# Minibinder mutations against a Duncaniella dubosii protein

The target was the 3-dehydroquinate synthase C-terminal domain-containing protein of Duncaniella dubosii.

Target sequence: MSDTRQPFESLAIHKGAPVPHGHAVAYGILVEMILSHSLESFPSEELYRYSRYLKEQGYGTPSITCDDYASLIEYMRHDKKNDTCDSINFTLLSSPGQVLIDRTASEAQILAAFDIFRDLME

Starting binder: QRNVKDLLKKFKKRVKNKNIEEKFYYMRAFLALLLMDLEDSGKNPKKFKEAKDAFDEALKILLDFAKENNKELDSTDEKTIAKAEKKFKKYSQ

Here is the predicted structure of the unmutated complex.
Amino acid sequence: MSDTRQPFESLAIHKGAPVPHGHAVAYGILVEMILSHSLESFPSEELYRYSRYLKEQGYGTPSITCDDYASLIEYMRHDKKNDTCDSINFTLLSSPGQVLIDRTASEAQILAAFDIFRDLME
Amino acid sequence: QRNVKDLLKKFKKRVKNKNIEEKFYYMRAFLALLLMDLEDSGKNPKKFKEAKDAFDEALKILLDFAKENNKELDSTDEKTIAKAEKKFKKYSQ
Repeated sequence: MSDTRQPFESLAIHKGAPVPHGHAVAYGILVEMILSHSLESFPSEELYRYSRYLKEQGYGTPSITCDDYASLIEYMRHDKKNDTCDSINFTLLSSPGQVLIDRTASEAQILAAFDIFRDLME
Repeated sequence: QRNVKDLLKKFKKRVKNKNIEEKFYYMRAFLALLLMDLEDSGKNPKKFKEAKDAFDEALKILLDFAKENNKELDSTDEKTIAKAEKKFKKYSQ
């Protein structure tokens, strides 16, 4: 879903603790699945199967706190083309293989998704 | 290792620090997260009871909040609740 550099990758580099590119991509996918669940009815079974897979593969909990959320939002705006300051465009899923382009999520929805992401990976 | 009691404490703490819209989205997604723990409790009666109690409490908080703030749950939330109720029926005595 992200282009050349994932927001999580940019954050990790900024904090001086880079993560593998593949880990950053996986984290981004999980956040977008959480958004897809709440906004596009993406099945919770698939979301949680993916989260369990990541944990089984040893992906661990990213070192992120709520103090990092503003930076993550800013990186997302740079990674995605956005004309409004209240929302960000995403490509989301309604089910595995069912892609929905040009969807928007508000900052409130994204911040909530970050908290759920951390809760899932803990 | 995940502890649903600690997760519920974290939920309540995080909810306090959110605006109305963020609270609503967080609570809905958190309820779905608790469904995972309920389904993963398997045949362990202690884990099932803890997961059920956490789910019921989080659901009550969400429903009270939605009523107070004129928010409506949608079909995604209804599916989450229905799956939980099916599990409760299967393991209730």

All structures and binding effects described here were computed, not measured.

## Round 1: histidine in place of Arg2, alanine in place of Arg14

Binder Arg2 hydrogen-bonded to the backbone of target Leu120, while Arg14 formed salt bridges with target Asp115 and Asp119. The variant's predicted affinity was far lower than the starting design's. No reliable pose emerged, but removing a positive charge beside those aspartates plausibly contributed.

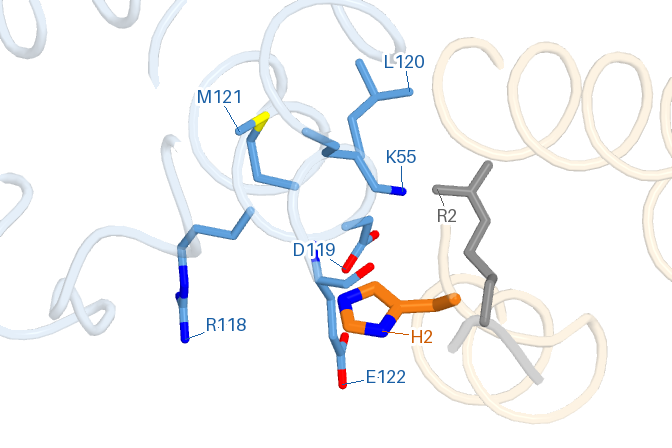
Histidine (orange) in place of Arg2 (gray), overlaid on the earlier pose near target Lys55 and Leu120 (blue). The close-ups each come from a single predicted structure, whose polar contacts are dashed; the description keeps to bonds found in a majority of the models.

## Round 2: arginine in place of Lys18, valine in place of Lys83

Lys18 paired with target Asp115, and Lys83 with target Glu45. Relative to the starting design, the mutations weakened the modelled association. Arg18 kept its salt bridge, Val83 only grazed Glu45, and binder Ala32 lost a backbone hydrogen bond to target Tyr48. The cause was not isolated.

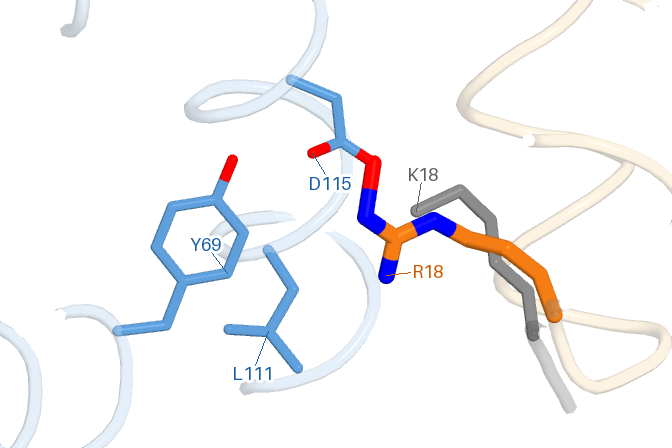
Arginine in place of Lys18, with target Leu111 and Asp115.

## Round 3: arginine in place of Lys10, isoleucine in place of Thr76, aspartate in place of Lys83

Lys10 paired with target Glu122, Thr76 met target His37 and Ser41, and Lys83 paired with Glu45. With these mutations, predicted binding went up, making this the working design. Arg10 bridged both target Asp119 and Glu122, perhaps because its broad charged group could span neighbouring carboxylates. Ile76 made only slight contact and Asp83 none that lasted, so the Glu45 bridge seemed dispensable.

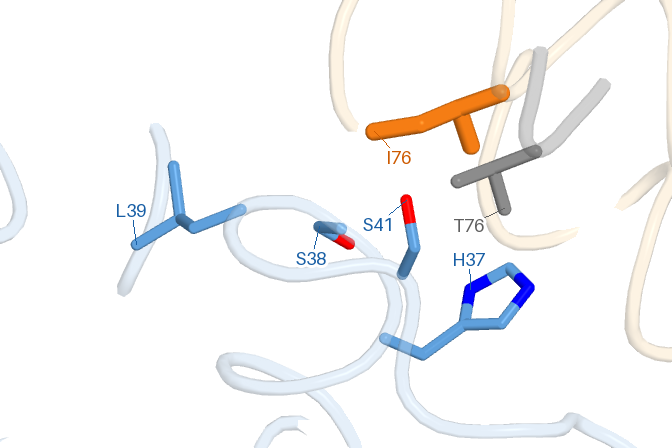
Isoleucine in place of Thr76, with target His37, Ser38 and Ser41.

## Round 4: threonine in place of Leu7, alanine in place of Arg10, leucine in place of Met36

Leu7 rested against target Asp119, Arg10 bridged Asp119 and Glu122, and Met36 lay against target Tyr48 and Leu120. The computed verdict was a large loss. Leu36 met target Ser44 and Tyr48, while Thr7 and Ala10 disengaged, probably costing attraction to the acidic patch.

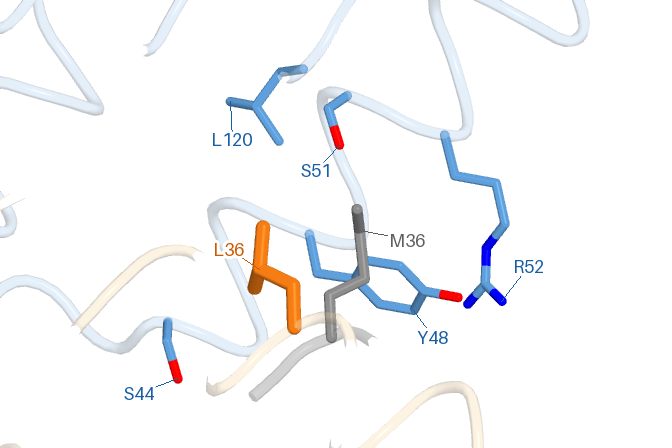
Leucine in place of Met36, with target Ser44, Tyr48 and Leu120.

## Round 5: tyrosine in place of Glu21, glutamine in place of Glu22, valine in place of Leu33

Glu21 brushed target Ala108, Glu22 met target Leu111 near the like-charged Asp115, and Leu33 touched target Asp119 and Leu120. Predicted affinity fell far below the working design's. Tyr21 stayed peripheral, Gln22 met Ala108, and Val33 added target Ile116. These contacts did not explain the drop, though valine generally suits helices less than leucine does.

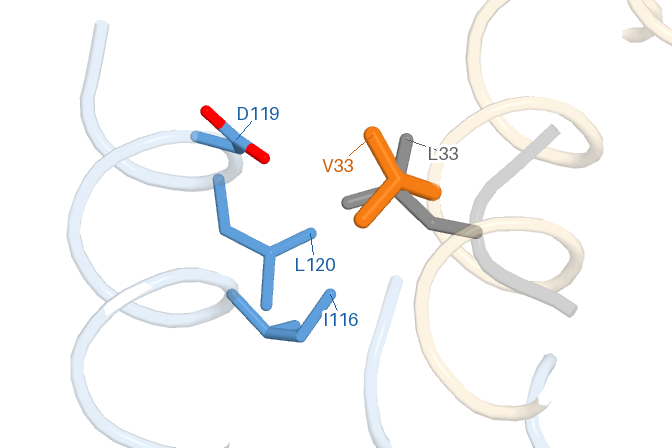
Valine in place of Leu33, with target Ile116, Asp119 and Leu120.

## Round 6: serine in place of Asn19, glutamine in place of Glu22

Asn19 had no lasting contact, and Glu22 still sat near target Asp115. The pair strengthened the modelled association and was carried forward. Ser19 skimmed target Ala108, while Gln22 lay across Ala108, Leu111 and Ala112 and hydrogen-bonded to Asp115. A neutral amide likely relieved repulsion, which suggested that round 5 had suffered from its other mutations.

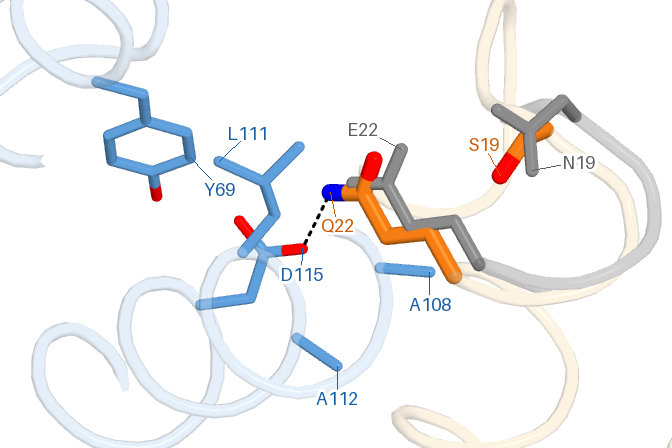
Glutamine in place of Glu22 and serine in place of Asn19, with target Ala108 and Asp115.

## Round 7: lysine in place of Tyr25, leucine in place of Ala29

Tyr25 covered target Ala108 and hydrogen-bonded to Gln109, while Ala29 sat against target Ile116. Expected binding went down sharply. The pose shifted, with Lys25 reaching target Ser38 and Leu29 adding target His37. Extra bulk at position 29 may have displaced the helix.

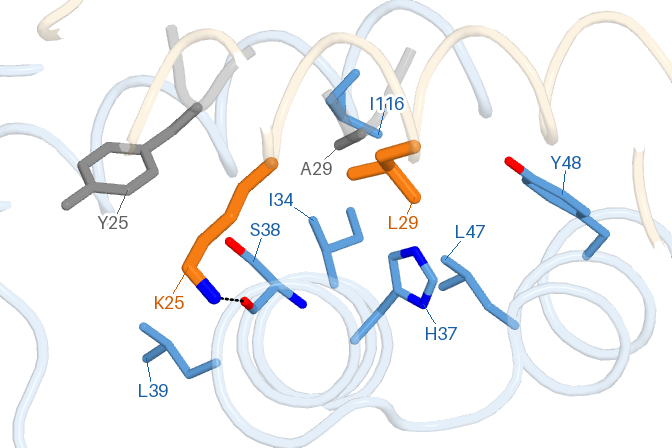
Leucine in place of Ala29 and lysine in place of Tyr25, with target His37, Ser38 and Ile116.

## Round 8: tryptophan in place of Ser19, isoleucine in place of Phe30, tyrosine in place of Ala32

All three touched the target lightly: Ser19 at Ala108, Phe30 at Ile116 and Asp119, and Ala32 at His37 and Ser44. The prediction was a heavy loss. Without a dependable pose, crowding by the new aromatic rings remained only a guess.

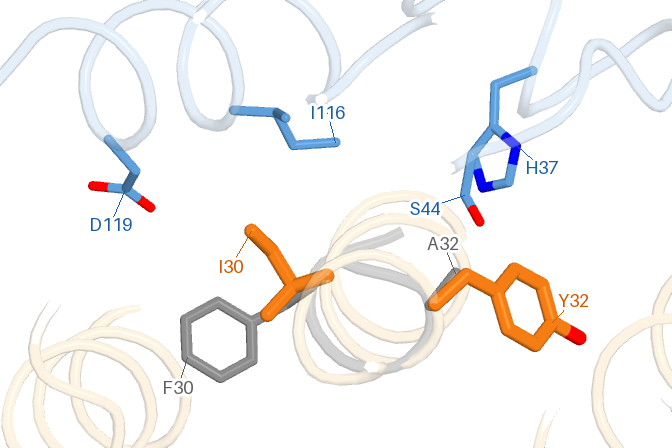
Tyrosine in place of Ala32 and isoleucine in place of Phe30, with target His37, Ser44 and Ile116.

## Round 9: leucine in place of Arg2, tyrosine in place of Arg10, glutamine in place of Tyr25

Arg2 leaned on target Tyr48, Arg10 bridged target Asp119 and Glu122, and Tyr25 hydrogen-bonded to target Gln109. The variant's modelled affinity was much lower. Leu2 disengaged, Gln25 kept contact without the hydrogen bond, and Tyr10 touched both acids without salt bridges. As in round 4, the missing charge was a likely contributor.

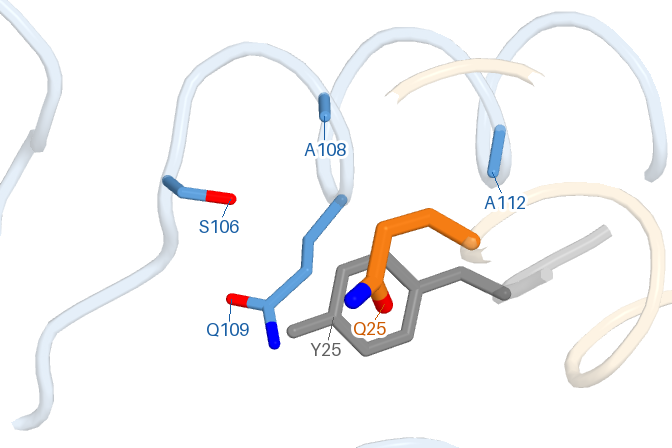
Glutamine in place of Tyr25, with target Ala108 and Gln109.

## Round 10: glycine in place of Arg14, leucine in place of Ala32, isoleucine in place of Leu33

Arg14 bridged target Asp119 and Glu122, Ala32 grazed target His37 and Ser44, and Leu33 contacted target Leu47, Tyr48, Ile116 and Leu120. The mutations greatly weakened the predicted association. Gly14 lost contact, Leu32 met Ser44 and Leu47, and Ile33 touched only Asp119 and Leu120. Lost charge, a looser helix and poorer hydrophobic packing could all have mattered.

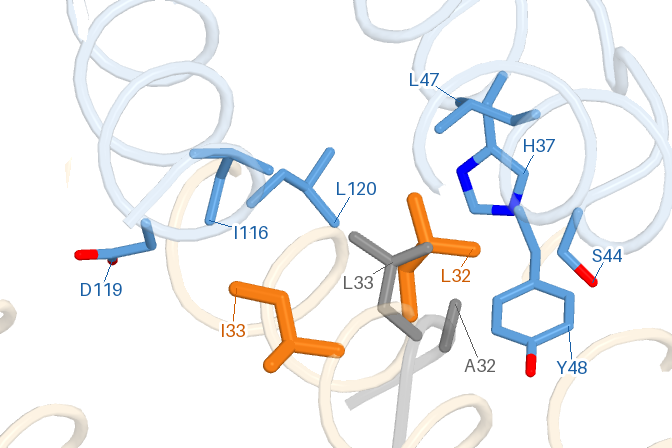
Isoleucine in place of Leu33 and leucine in place of Ala32, with target Ser44, Leu47 and Leu120.

## Round 11: lysine in place of Arg14, tyrosine in place of Glu21, histidine in place of Phe30

Arg14 lay along target Asp115, Arg118 and Asp119, Glu21 brushed target Ala108, and Phe30 skimmed target Ile116 and Asp119. Computed binding dropped steeply. No trustworthy pose was available to explain it, but keeping a positive charge at position 14 was insufficient in this combination.

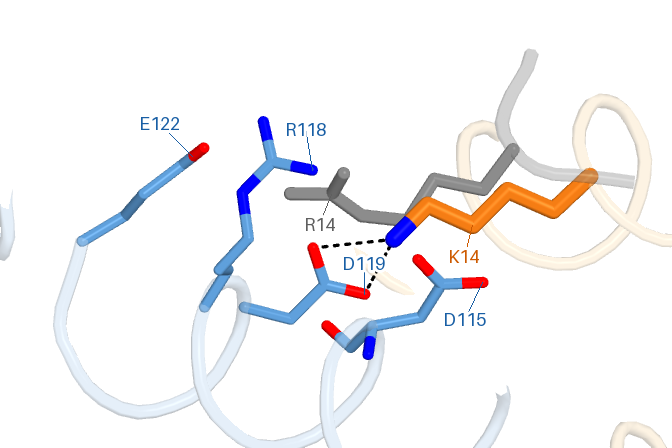
Lysine in place of Arg14, with target Asp115, Asp119 and Glu122.

## Round 12: tyrosine in place of Glu21, proline in place of Tyr25, histidine in place of Leu33

Glu21 and Tyr25 sat by target Ala108, Tyr25 also bonding to Gln109, and Leu33 occupied the patch around target Leu47 and Ile116. The predicted result was roughly neutral, and the working design stayed. Tyr21 remained peripheral, Pro25 still met Ala108 and Gln109, and His33 reached target Ile34 and His37 and hydrogen-bonded to Tyr48. Those additions may have offset proline's usual cost in a helix.

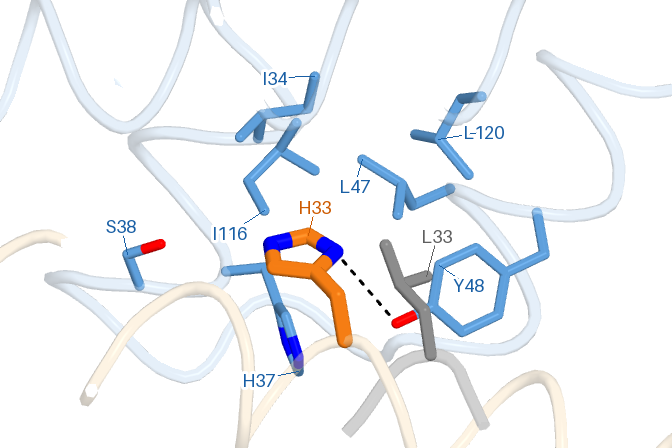
Histidine in place of Leu33, with target Ile34, His37, Leu47 and Tyr48.

## Round 13: aspartate in place of Glu21, histidine in place of Ala32, glutamate in place of Met36

Glu21 grazed target Ala108, Ala32 grazed target His37 and Ser44, and Met36 lay against target Glu45 and Tyr48. Predicted affinity was higher, and this became the working design. Asp21 stayed marginal, His32 hydrogen-bonded to His37, and Glu36 bonded to Ser44 and the Glu45 backbone. Binder Asp37 also gained a hydrogen bond to Tyr48. This part of the target apparently rewarded polar partners.

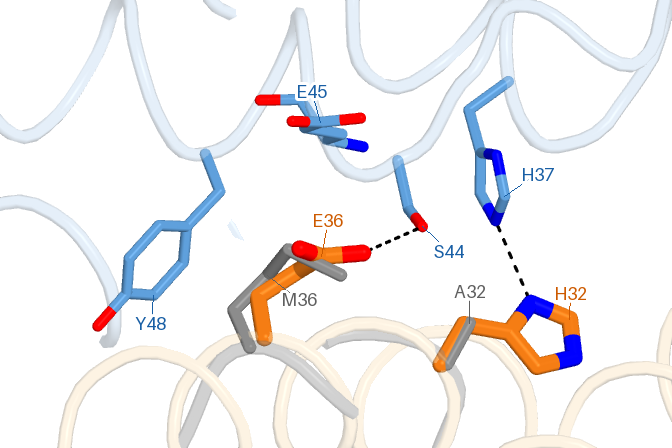
Glutamate in place of Met36 and histidine in place of Ala32, with target His37, Ser44 and Glu45.

## Round 14: aspartate in place of Gln22, tryptophan in place of Tyr25, leucine in place of His32

Gln22 hydrogen-bonded to target Asp115, Tyr25 covered target Ala108 and Gln109, and His32 bonded to target His37. The modelled association weakened greatly. Asp22 retained only Ala108, Trp25 met target Leu39 and Gln109, and Leu32 touched His37 without bonding to it. Returning an acid near Asp115 probably added to the cost.

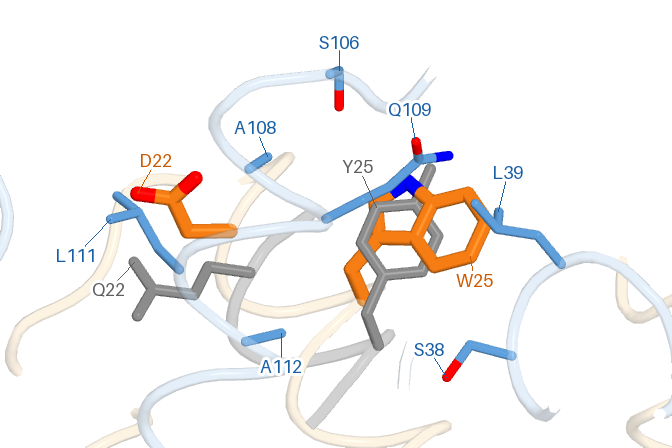
Tryptophan in place of Tyr25 and aspartate in place of Gln22, with target Leu39, Ala108 and Gln109.

## Round 15: threonine in place of Phe30, tyrosine in place of Glu36, glutamate in place of Asp37

Phe30 touched target Asp119, Glu36 bonded to target Ser44 and Glu45, and Asp37 to target Tyr48. Expected binding went far down. Thr30 disengaged, Glu37 kept its hydrogen bond, and Tyr36 retained contact without Glu36's bonds. Binder His32 also lost its bond to target His37, suggesting a disrupted polar network.

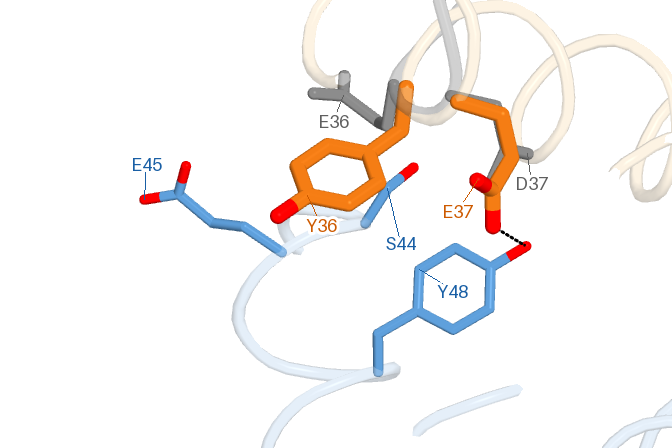
Tyrosine in place of Glu36 and glutamate in place of Asp37, with target Ser44, Glu45 and Tyr48 and the old binder overlaid on the new pose.

## Round 16: asparagine in place of Phe30, leucine in place of Glu36

Phe30 again started against target Asp119, and Glu36 bonded to target Ser44 and Glu45. The computed outcome was a large loss. Asn30 only brushed target Ile116, and Leu36 kept Glu36's neighbours without its hydrogen bonds. Either those bonds or the Phe30 ring could have been the important loss.

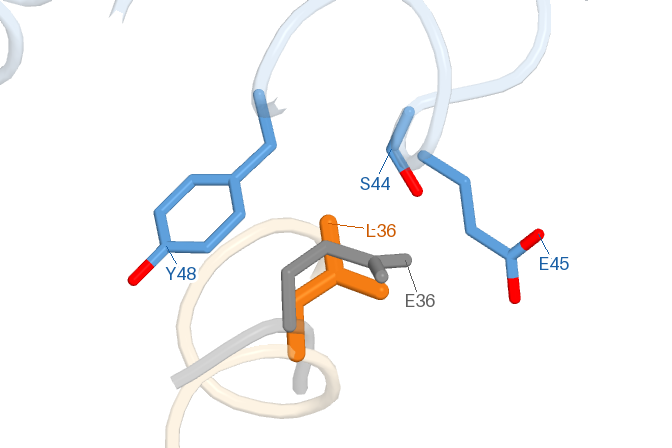
Leucine in place of Glu36, with target Ser44, Glu45 and Tyr48.

## The final design and what the predictions favored

The best design combined the mutations of rounds 3, 6 and 13. It was predicted to bind far better than the starting binder, with a confidently modelled interface.

Final binder: QRNVKDLLKRFKKRVKNKSIDQKFYYMRAFLHLLLEDLEDSGKNPKKFKEAKDAFDEALKILLDFAKENNKELDSIDEKTIADAEKKFKKYSQ

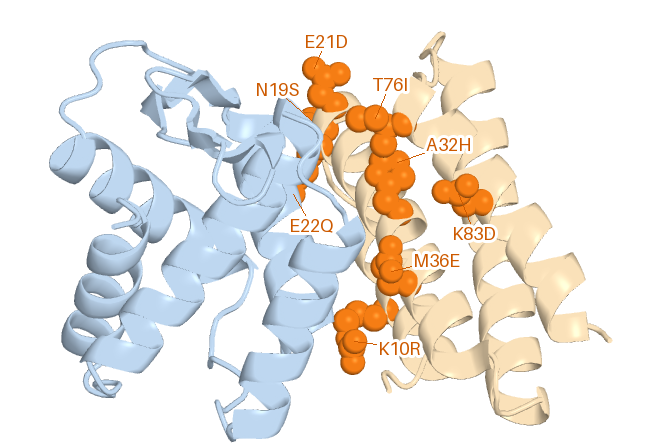
The final complex, with the target pale blue, the binder pale orange and the mutated side chains as orange spheres.

No mutation was tested alone, so these preferences were inferred. The predictions favored arginines at binder positions 10 and 14 facing the target's acidic Asp115, Asp119 and Glu122, with neutral Gln22 bonding to Asp115. Binder Lys18 and Tyr26, present throughout the working designs, also engaged this patch.

Against target Leu47, Ile116 and Leu120, they favored small Ala29 and Leu33, with histidine at 33 tolerated in one combination. Around target His37, Ser44 and Tyr48, they favored hydrogen-bonding side chains: binder His32, Glu36, Asp37 and Asp40.

The mutations to avoid, each seen only in combinations predicted to bind much worse, were replacing Arg10, Arg14 or Phe30, enlarging Ala29, and placing aspartate at 22, valine or isoleucine at 33, or leucine or tyrosine at 32 or 36.